# Nanobody design against intraflagellar transport protein 22 homolog

The target was the intraflagellar transport protein 22 homolog from Platyhelminthes.

Target sequence: MNRLKLLVVGPIECGKSYLCNFLSESVEQVSEEYRPTCGVRIIEYELNTTIVNKPCKVELELWDLSGNRKYESCWPACFKGSHGIIFVYNPDHSEHIKELEDWYALIF

Starting nanobody, numbered sequentially along the chain: EVQLVESGGGLVQAGGSLRLFCAASGFTSDSRFTAWLRQAPGKRREWVALITSDGNSYYADSVKDRFTISRDNAKNTVSLQMNSLKPEDTAIYFCARREEGSRFLWGQGTQVTVSS

Co-folded model of the target and the binder:
């Protein structure tokens, strides 16, 4: 079984919740956990897909990081074992791009 | 502009130790966290260690129990003590600092080479 951990990062107002809600409607959600001390929601999905013409089951862990900056010091601990990051940002705020680049460089 | 400056890198035998230091080239605001990262030849940059403003420390599994990150508030520096060094620890080591004003500061890196 293939296991992927993805981070979802971005400001609270940028529609991050819509992405997570869309995934919850499109694939089978297996579990959900909230860690209030870190402000992170961990959602586990199961995907059945085809990779290189072979059926494959993938366990997806989505780590939805809070946009509230008071939890920012907890985010580096959440990076451990991550395979990718989904940045949700407002394109009308050019400063978001530089901040995302810095976070990407820190994680990967 | 303000940059971070790493120091303490060099050549060391396997099993040896080095201590890296990270300092700013100019004025800084209060830190939220400071991290050490490394990049080995031909590999992607990886996170190594991090210390938060409240003093909590975090480590990648590959360096846990061998590396120690610490902060010296009097000198406004962050250091990385590296013990029991292995050839796979050979890399350019970078520090990054996240400030209260949401500014990221980055260093140019210092080379660490561990020979067998």

All structures and binding effects described here were predicted by computer rather than measured in a laboratory.

## The binder's CDR loops

For the first design, phenylalanine 33 to tyrosine in CDR1 and serine 102 to phenylalanine in CDR3, binding was expected to fall. Neither it nor the starting nanobody could be placed reliably on the target, so contacts offered no explanation. The starting sequence remained the current lead.

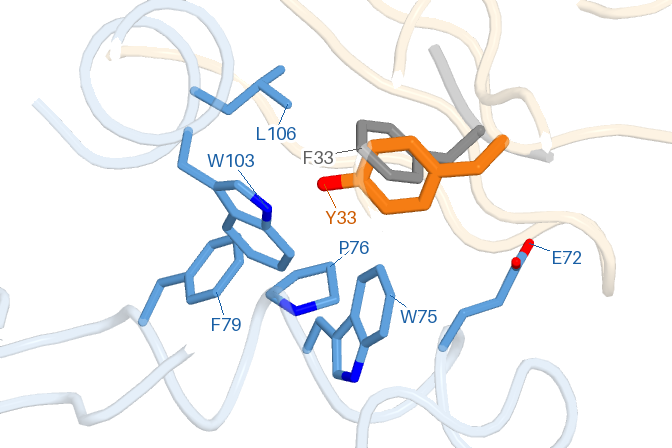
Phenylalanine 33 to tyrosine with target Glu72, Trp75, Pro76 and Leu106; close-ups show old side chains gray, new ones orange and target residues blue. In every panel, a dashed line is a polar contact in that particular model; the text counts only contacts that most of the models share.

Versus the current lead, threonine 52 to lysine in CDR2 with phenylalanine 104 to asparagine in CDR3 was predicted to bind worse. These more polar side chains brought no dependable binding position and were dropped.

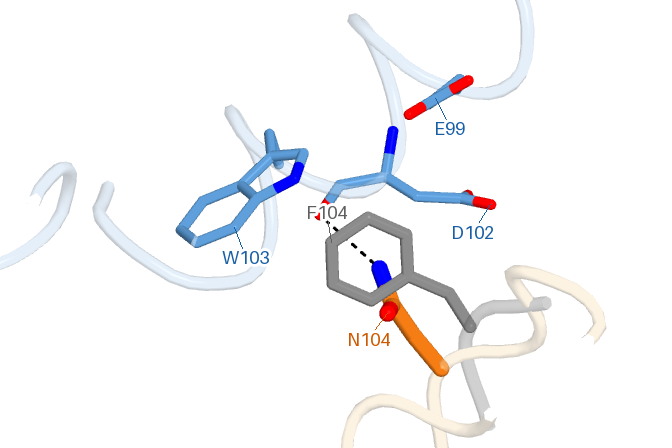
Phenylalanine 104 to asparagine with target Glu99, Asp102 and Trp103.

With threonine 52 to serine, tyrosine 58 to proline and phenylalanine 104 to methionine, modelled binding got worse. The edits removed a methyl group and two aromatic rings, but the placement stayed too uncertain to say which mattered.

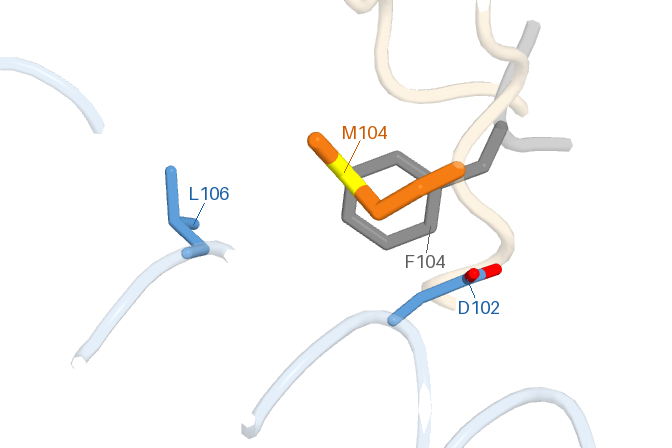
Phenylalanine 104 to methionine with target Asp102 and Leu106, the old binder laid onto the new pose.

When CDR3 carried arginine 98 to tyrosine and phenylalanine 104 to isoleucine, predicted affinity fell. No convincing complex emerged to explain why, and the starting sequence stayed in the lead.

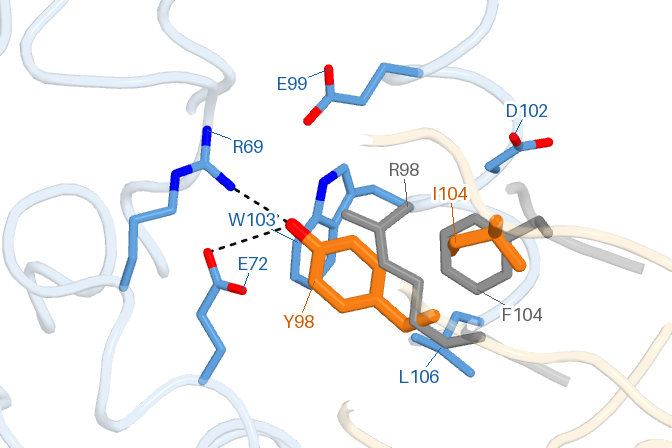
Arginine 98 to tyrosine and phenylalanine 104 to isoleucine with target Arg69, Glu72, Asp102 and Leu106.

Leucine 50 to isoleucine in CDR2, with arginine 98 to threonine and arginine 103 to leucine in CDR3, greatly improved predicted binding. A credible complex now appeared. The binder's Thr98 lay against target Arg69 and hydrogen-bonded to Glu72, Leu103 rested on target Trp75, Glu99 and Trp103, and Ile50 grazed target Pro76 and Leu106.

Leucine plausibly suited the tryptophan rings by burying nonpolar surface, while threonine offered a compact hydroxyl to Glu72 and no positive charge beside Arg69. Removing that charge had not sufficed in the Tyr98 design, however, and no edit here could be credited alone. This design became the current lead.

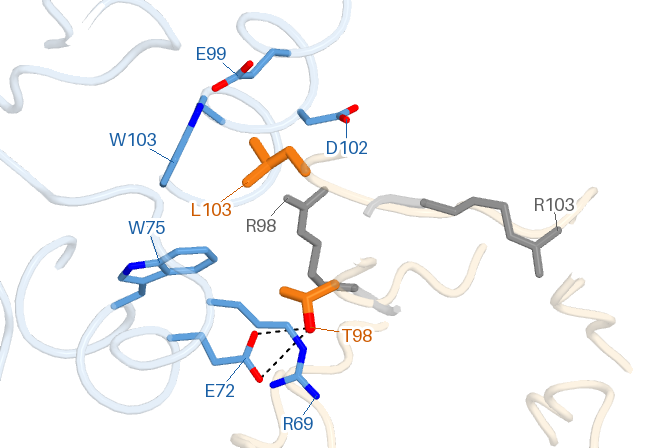
Arginine 98 to threonine and arginine 103 to leucine with target Arg69, Glu72, Trp75 and Trp103.

## Around target Ser73 and Asp102

In silico, aspartate 30 to isoleucine in CDR1 with aspartate 54 to histidine in CDR2 lowered affinity sharply. The binder's Asp30 had made no lasting contact and Asp54 had only brushed target Ser73, yet the complex became uncertain. Losing two negative charges may have mattered, but the contacts did not explain the result. Both aspartates were retained.

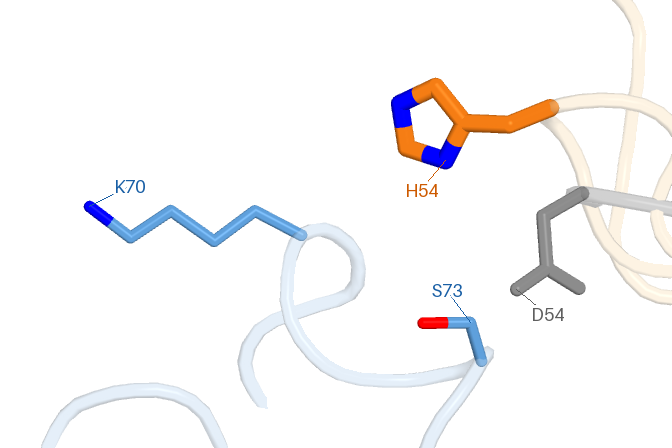
Aspartate 54 to histidine with target Lys70 and Ser73.

For serine 57 to proline in CDR2 with phenylalanine 104 to leucine, binding was expected to rise. Binder position 57 stayed clear of the target, although proline may have stiffened its loop. Phe104 had leaned on target Trp75, Asp102 and Leu106. Leu104 gave up Trp75, kept the others, and formed backbone hydrogen bonds with target Lys98 and Asp102.

The binder's Leu103 also gained contact with target Asp102, and its framework Trp106 with target Ala105. Leucine's shape may have let CDR3 settle closer to this helix. Both edits entered the current lead.

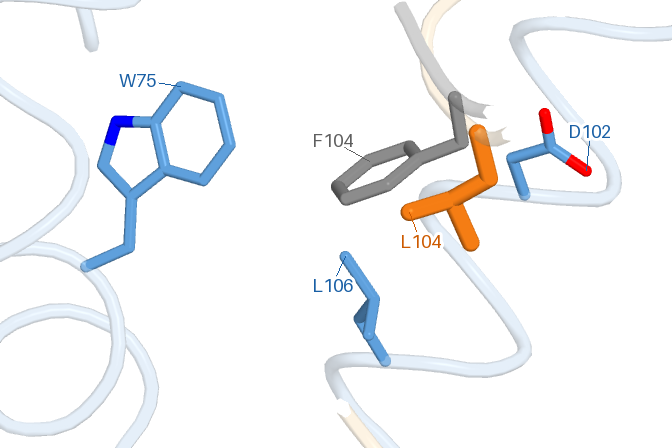
Phenylalanine 104 to leucine with target Trp75, Asp102 and Leu106.

## The surface around target Trp75 and Pro76

Against the current lead, isoleucine 50 to lysine with tyrosine 58 to asparagine, both in CDR2, was predicted to bind far worse. The binder's Ile50 had lightly touched target Pro76 and Leu106, and Tyr58 had lain against Pro76. The new design had no reliable placement and was discarded. A charged group and a small amide were probably poor partners for this nonpolar patch.

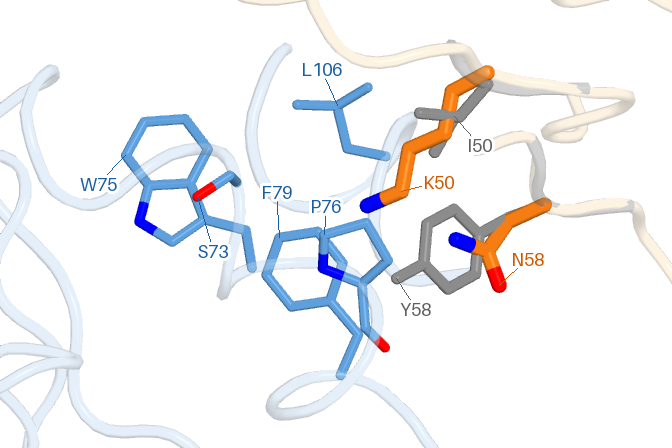
Isoleucine 50 to lysine and tyrosine 58 to asparagine, laid onto the earlier pose, with target Trp75, Pro76 and Leu106.

With phenylalanine 33 to lysine and serine 53 to glycine, modelled binding got much worse. The binder's Phe33 had covered target Glu72, Trp75, Pro76 and Leu106, while Ser53 in CDR2 had skimmed Glu72 and Ser73. The edited binder no longer docked convincingly and was set aside. Lysine may have put a charge into largely hydrophobic surroundings, and glycine may have loosened the loop.

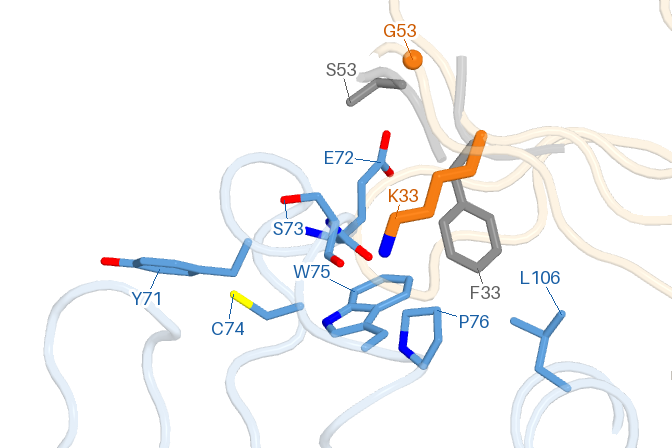
Phenylalanine 33 to lysine and serine 53 to glycine, laid onto the earlier pose, with target Glu72, Ser73, Trp75 and Pro76.

When the binder carried isoleucine 50 to valine, serine 102 to glutamine and leucine 103 to methionine, predicted affinity held about steady. Val50 still grazed target Pro76 but no longer Leu106, and Gln102 lost serine's faint contacts with target Arg69 and Lys98. Met103 kept leucine's partners, target Trp75, Asp102 and Trp103, and added Glu99. Similar nonpolar side chains seemed tolerated at 50 and 103, though small gains and losses could have cancelled. The current lead stood.

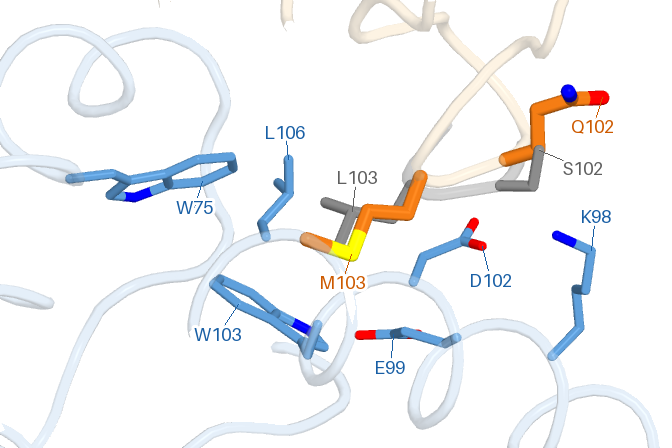
Leucine 103 to methionine and serine 102 to glutamine with target Trp75, Lys98, Asp102 and Trp103.

Threonine 52 to alanine with tyrosine 58 to leucine greatly weakened predicted binding. The binder's Thr52 had sat against target Ser73 and Pro76, with Tyr58 also on Pro76. Trimming both left no trustworthy complex, and neither edit was kept. Aromatic rings stack well on proline, so hydrophobicity alone may not have been enough at 58.

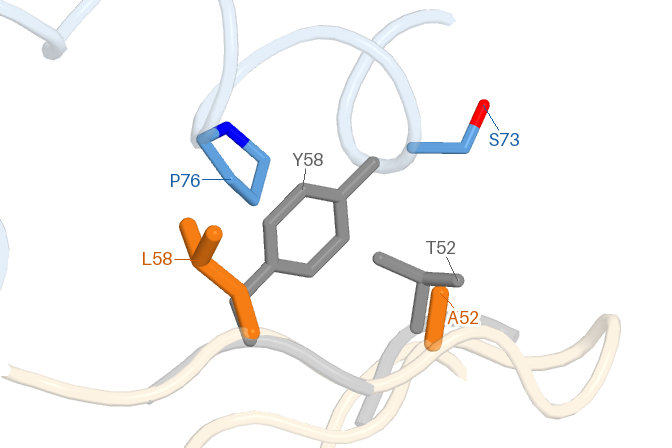
Threonine 52 to alanine and tyrosine 58 to leucine, laid onto the earlier pose, with target Ser73 and Pro76.

## CDR2 and CDR3 together

In silico, tyrosine 58 to asparagine with leucine 104 to phenylalanine lowered affinity steeply. The design could not be placed with confidence, leaving no support for the binder's contact with target Pro76 from position 58, or its bonds to Lys98 and Asp102 from 104. An earlier lead had docked with Phe104, so Asn58 was the likelier cause. Both edits were dropped.

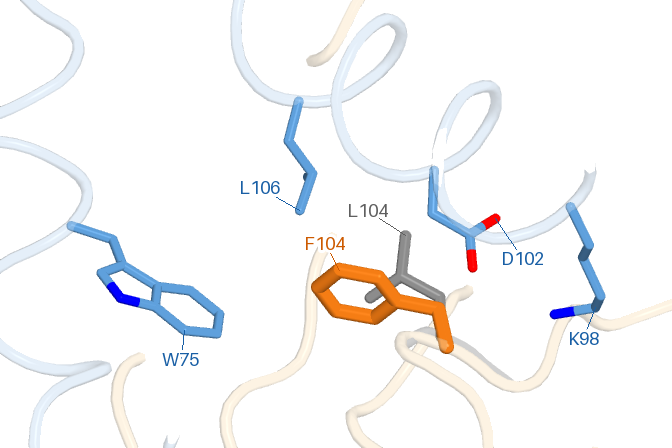
Leucine 104 to phenylalanine with target Trp75, Lys98, Asp102 and Leu106.

For threonine 52 to proline, glycine 101 to arginine and leucine 104 to isoleucine, binding was expected to fall a long way. The binder's Pro52 kept target Ser73 but lost Pro76, and Arg101 in CDR3, like glycine, found no steady partner. Ile104 still touched target Asp102 and Leu106, but without leucine's backbone hydrogen bonds.

Elsewhere, binder Trp47 left target Leu106, and Thr98 lost its hydrogen bond to Glu72. Isoleucine branches nearer the backbone than leucine, and any of the three edits could have reshaped a loop. None was carried forward.

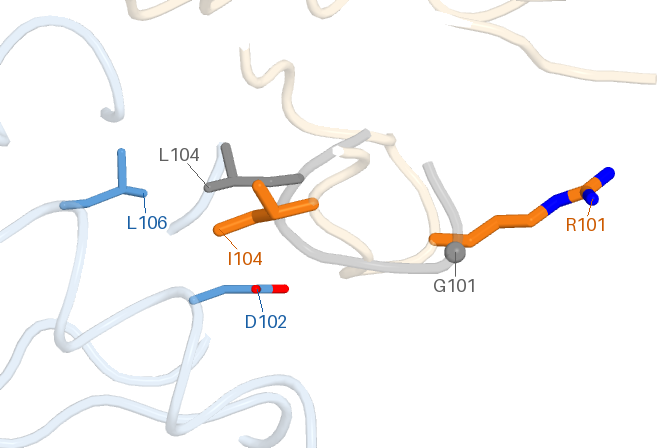
Leucine 104 to isoleucine and glycine 101 to arginine with target Asp102 and Leu106.

Compared with the current lead, tyrosine 58 to methionine with leucine 103 to tyrosine was predicted to bind far worse, and its placement was doubtful. The binder had lost the ring that met target Pro76, and tyrosine may have been too bulky where Leu103 had fitted against target Trp75, Asp102 and Trp103. The lead was unchanged.

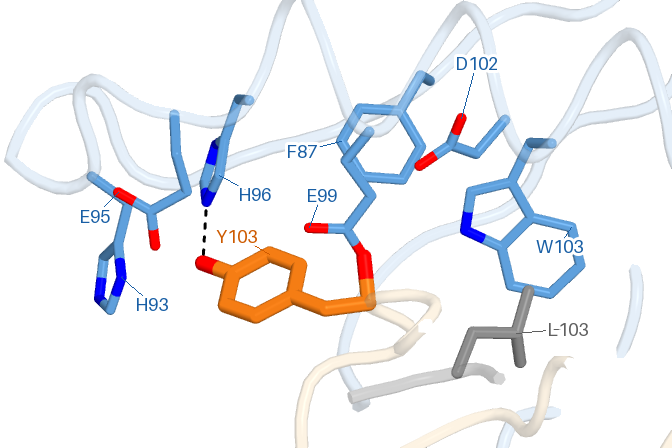
Leucine 103 to tyrosine with target Phe87, Glu99, Asp102 and Trp103.

With aspartate 54 to lysine, tyrosine 58 to tryptophan and leucine 104 to glutamate, modelled binding got much worse. No dependable complex remained, and the edits were discarded. The binder's Glu104 would have placed a negative charge where leucine met target Asp102 and Leu106, probably causing repulsion. The charge reversal near target Ser73 and the larger ring at Pro76 could not be judged separately.

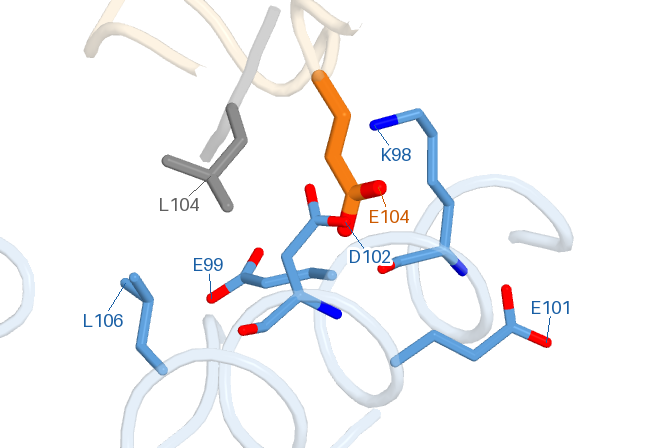
Leucine 104 to glutamate, laid onto the earlier pose, with target Lys98, Glu99, Asp102 and Leu106.

## CDR1

When CDR1 carried serine 29 to valine and phenylalanine 33 to leucine, predicted affinity rose. Binder position 29 had no steady target contact before or after. Leu33 gave up phenylalanine's contacts with target Trp75 and Leu106, kept Glu72 and Pro76, and added a backbone hydrogen bond to Glu72.

The binder's Arg32 now reached target Arg69, and its framework Trp47 touched target Ile107 and hydrogen-bonded to that residue's backbone, although Leu104 lost target Leu106. A smaller, still nonpolar residue at 33 may have let the binder reseat itself, but Val29 could also have contributed. Both edits were kept.

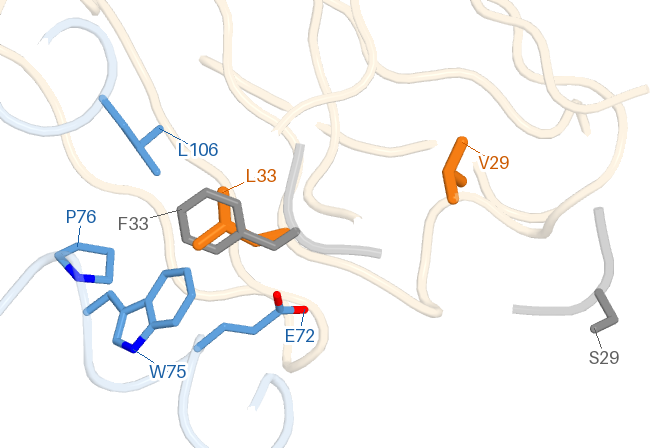
Phenylalanine 33 to leucine and serine 29 to valine with target Glu72, Trp75, Pro76 and Leu106.

## What the target favored

That design was the best overall, carrying Val29, Leu33, Ile50, Pro57, Thr98, Leu103 and Leu104. It was predicted to bind far better than the start, with moderate confidence in its interface.

Final sequence: EVQLVESGGGLVQAGGSLRLFCAASGFTVDSRLTAWLRQAPGKRREWVAIITSDGNPYYADSVKDRFTISRDNAKNTVSLQMNSLKPEDTAIYFCARTEEGSLLLWGQGTQVTVSS

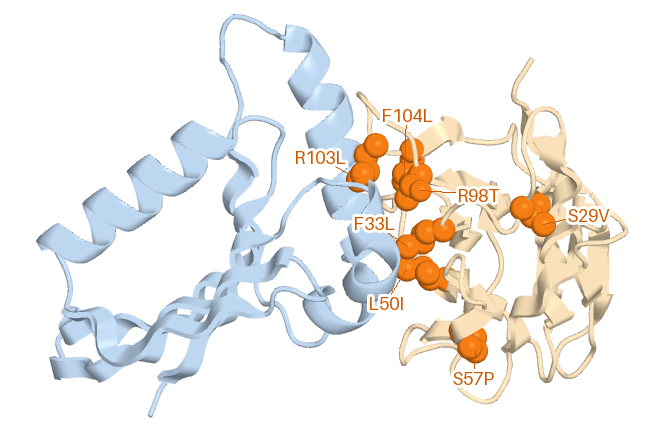
The whole final complex, with the target pale blue, the binder pale orange and side chains that differ from the start as orange spheres.

The predictions favored nonpolar cover for target Pro76, supplied by the binder's Leu33, Ile50 and Tyr58 together with Thr52. Beside it, they favored small hydroxyl side chains, with binder Thr98 bonding to target Glu72 and Ser53 to Ser73. In CDR3, they favored leucine or methionine at 103 against target Trp75 and Trp103, and leucine at 104, whose backbone bonded to Asp102. The framework extended the interface, with Trp47 along target residues 105 to 108 and Trp106 bonding to Asp102.

The predictions disfavored designs with lysine at binder position 33 or 50, tyrosine at 103, glutamate at 104, or any tested replacement of Thr52, Asp54 or Tyr58. Since edits always came in groups, these were cautions rather than isolated effects. Binder Arg32 also remained near target Arg69, a possible repulsion that went untested.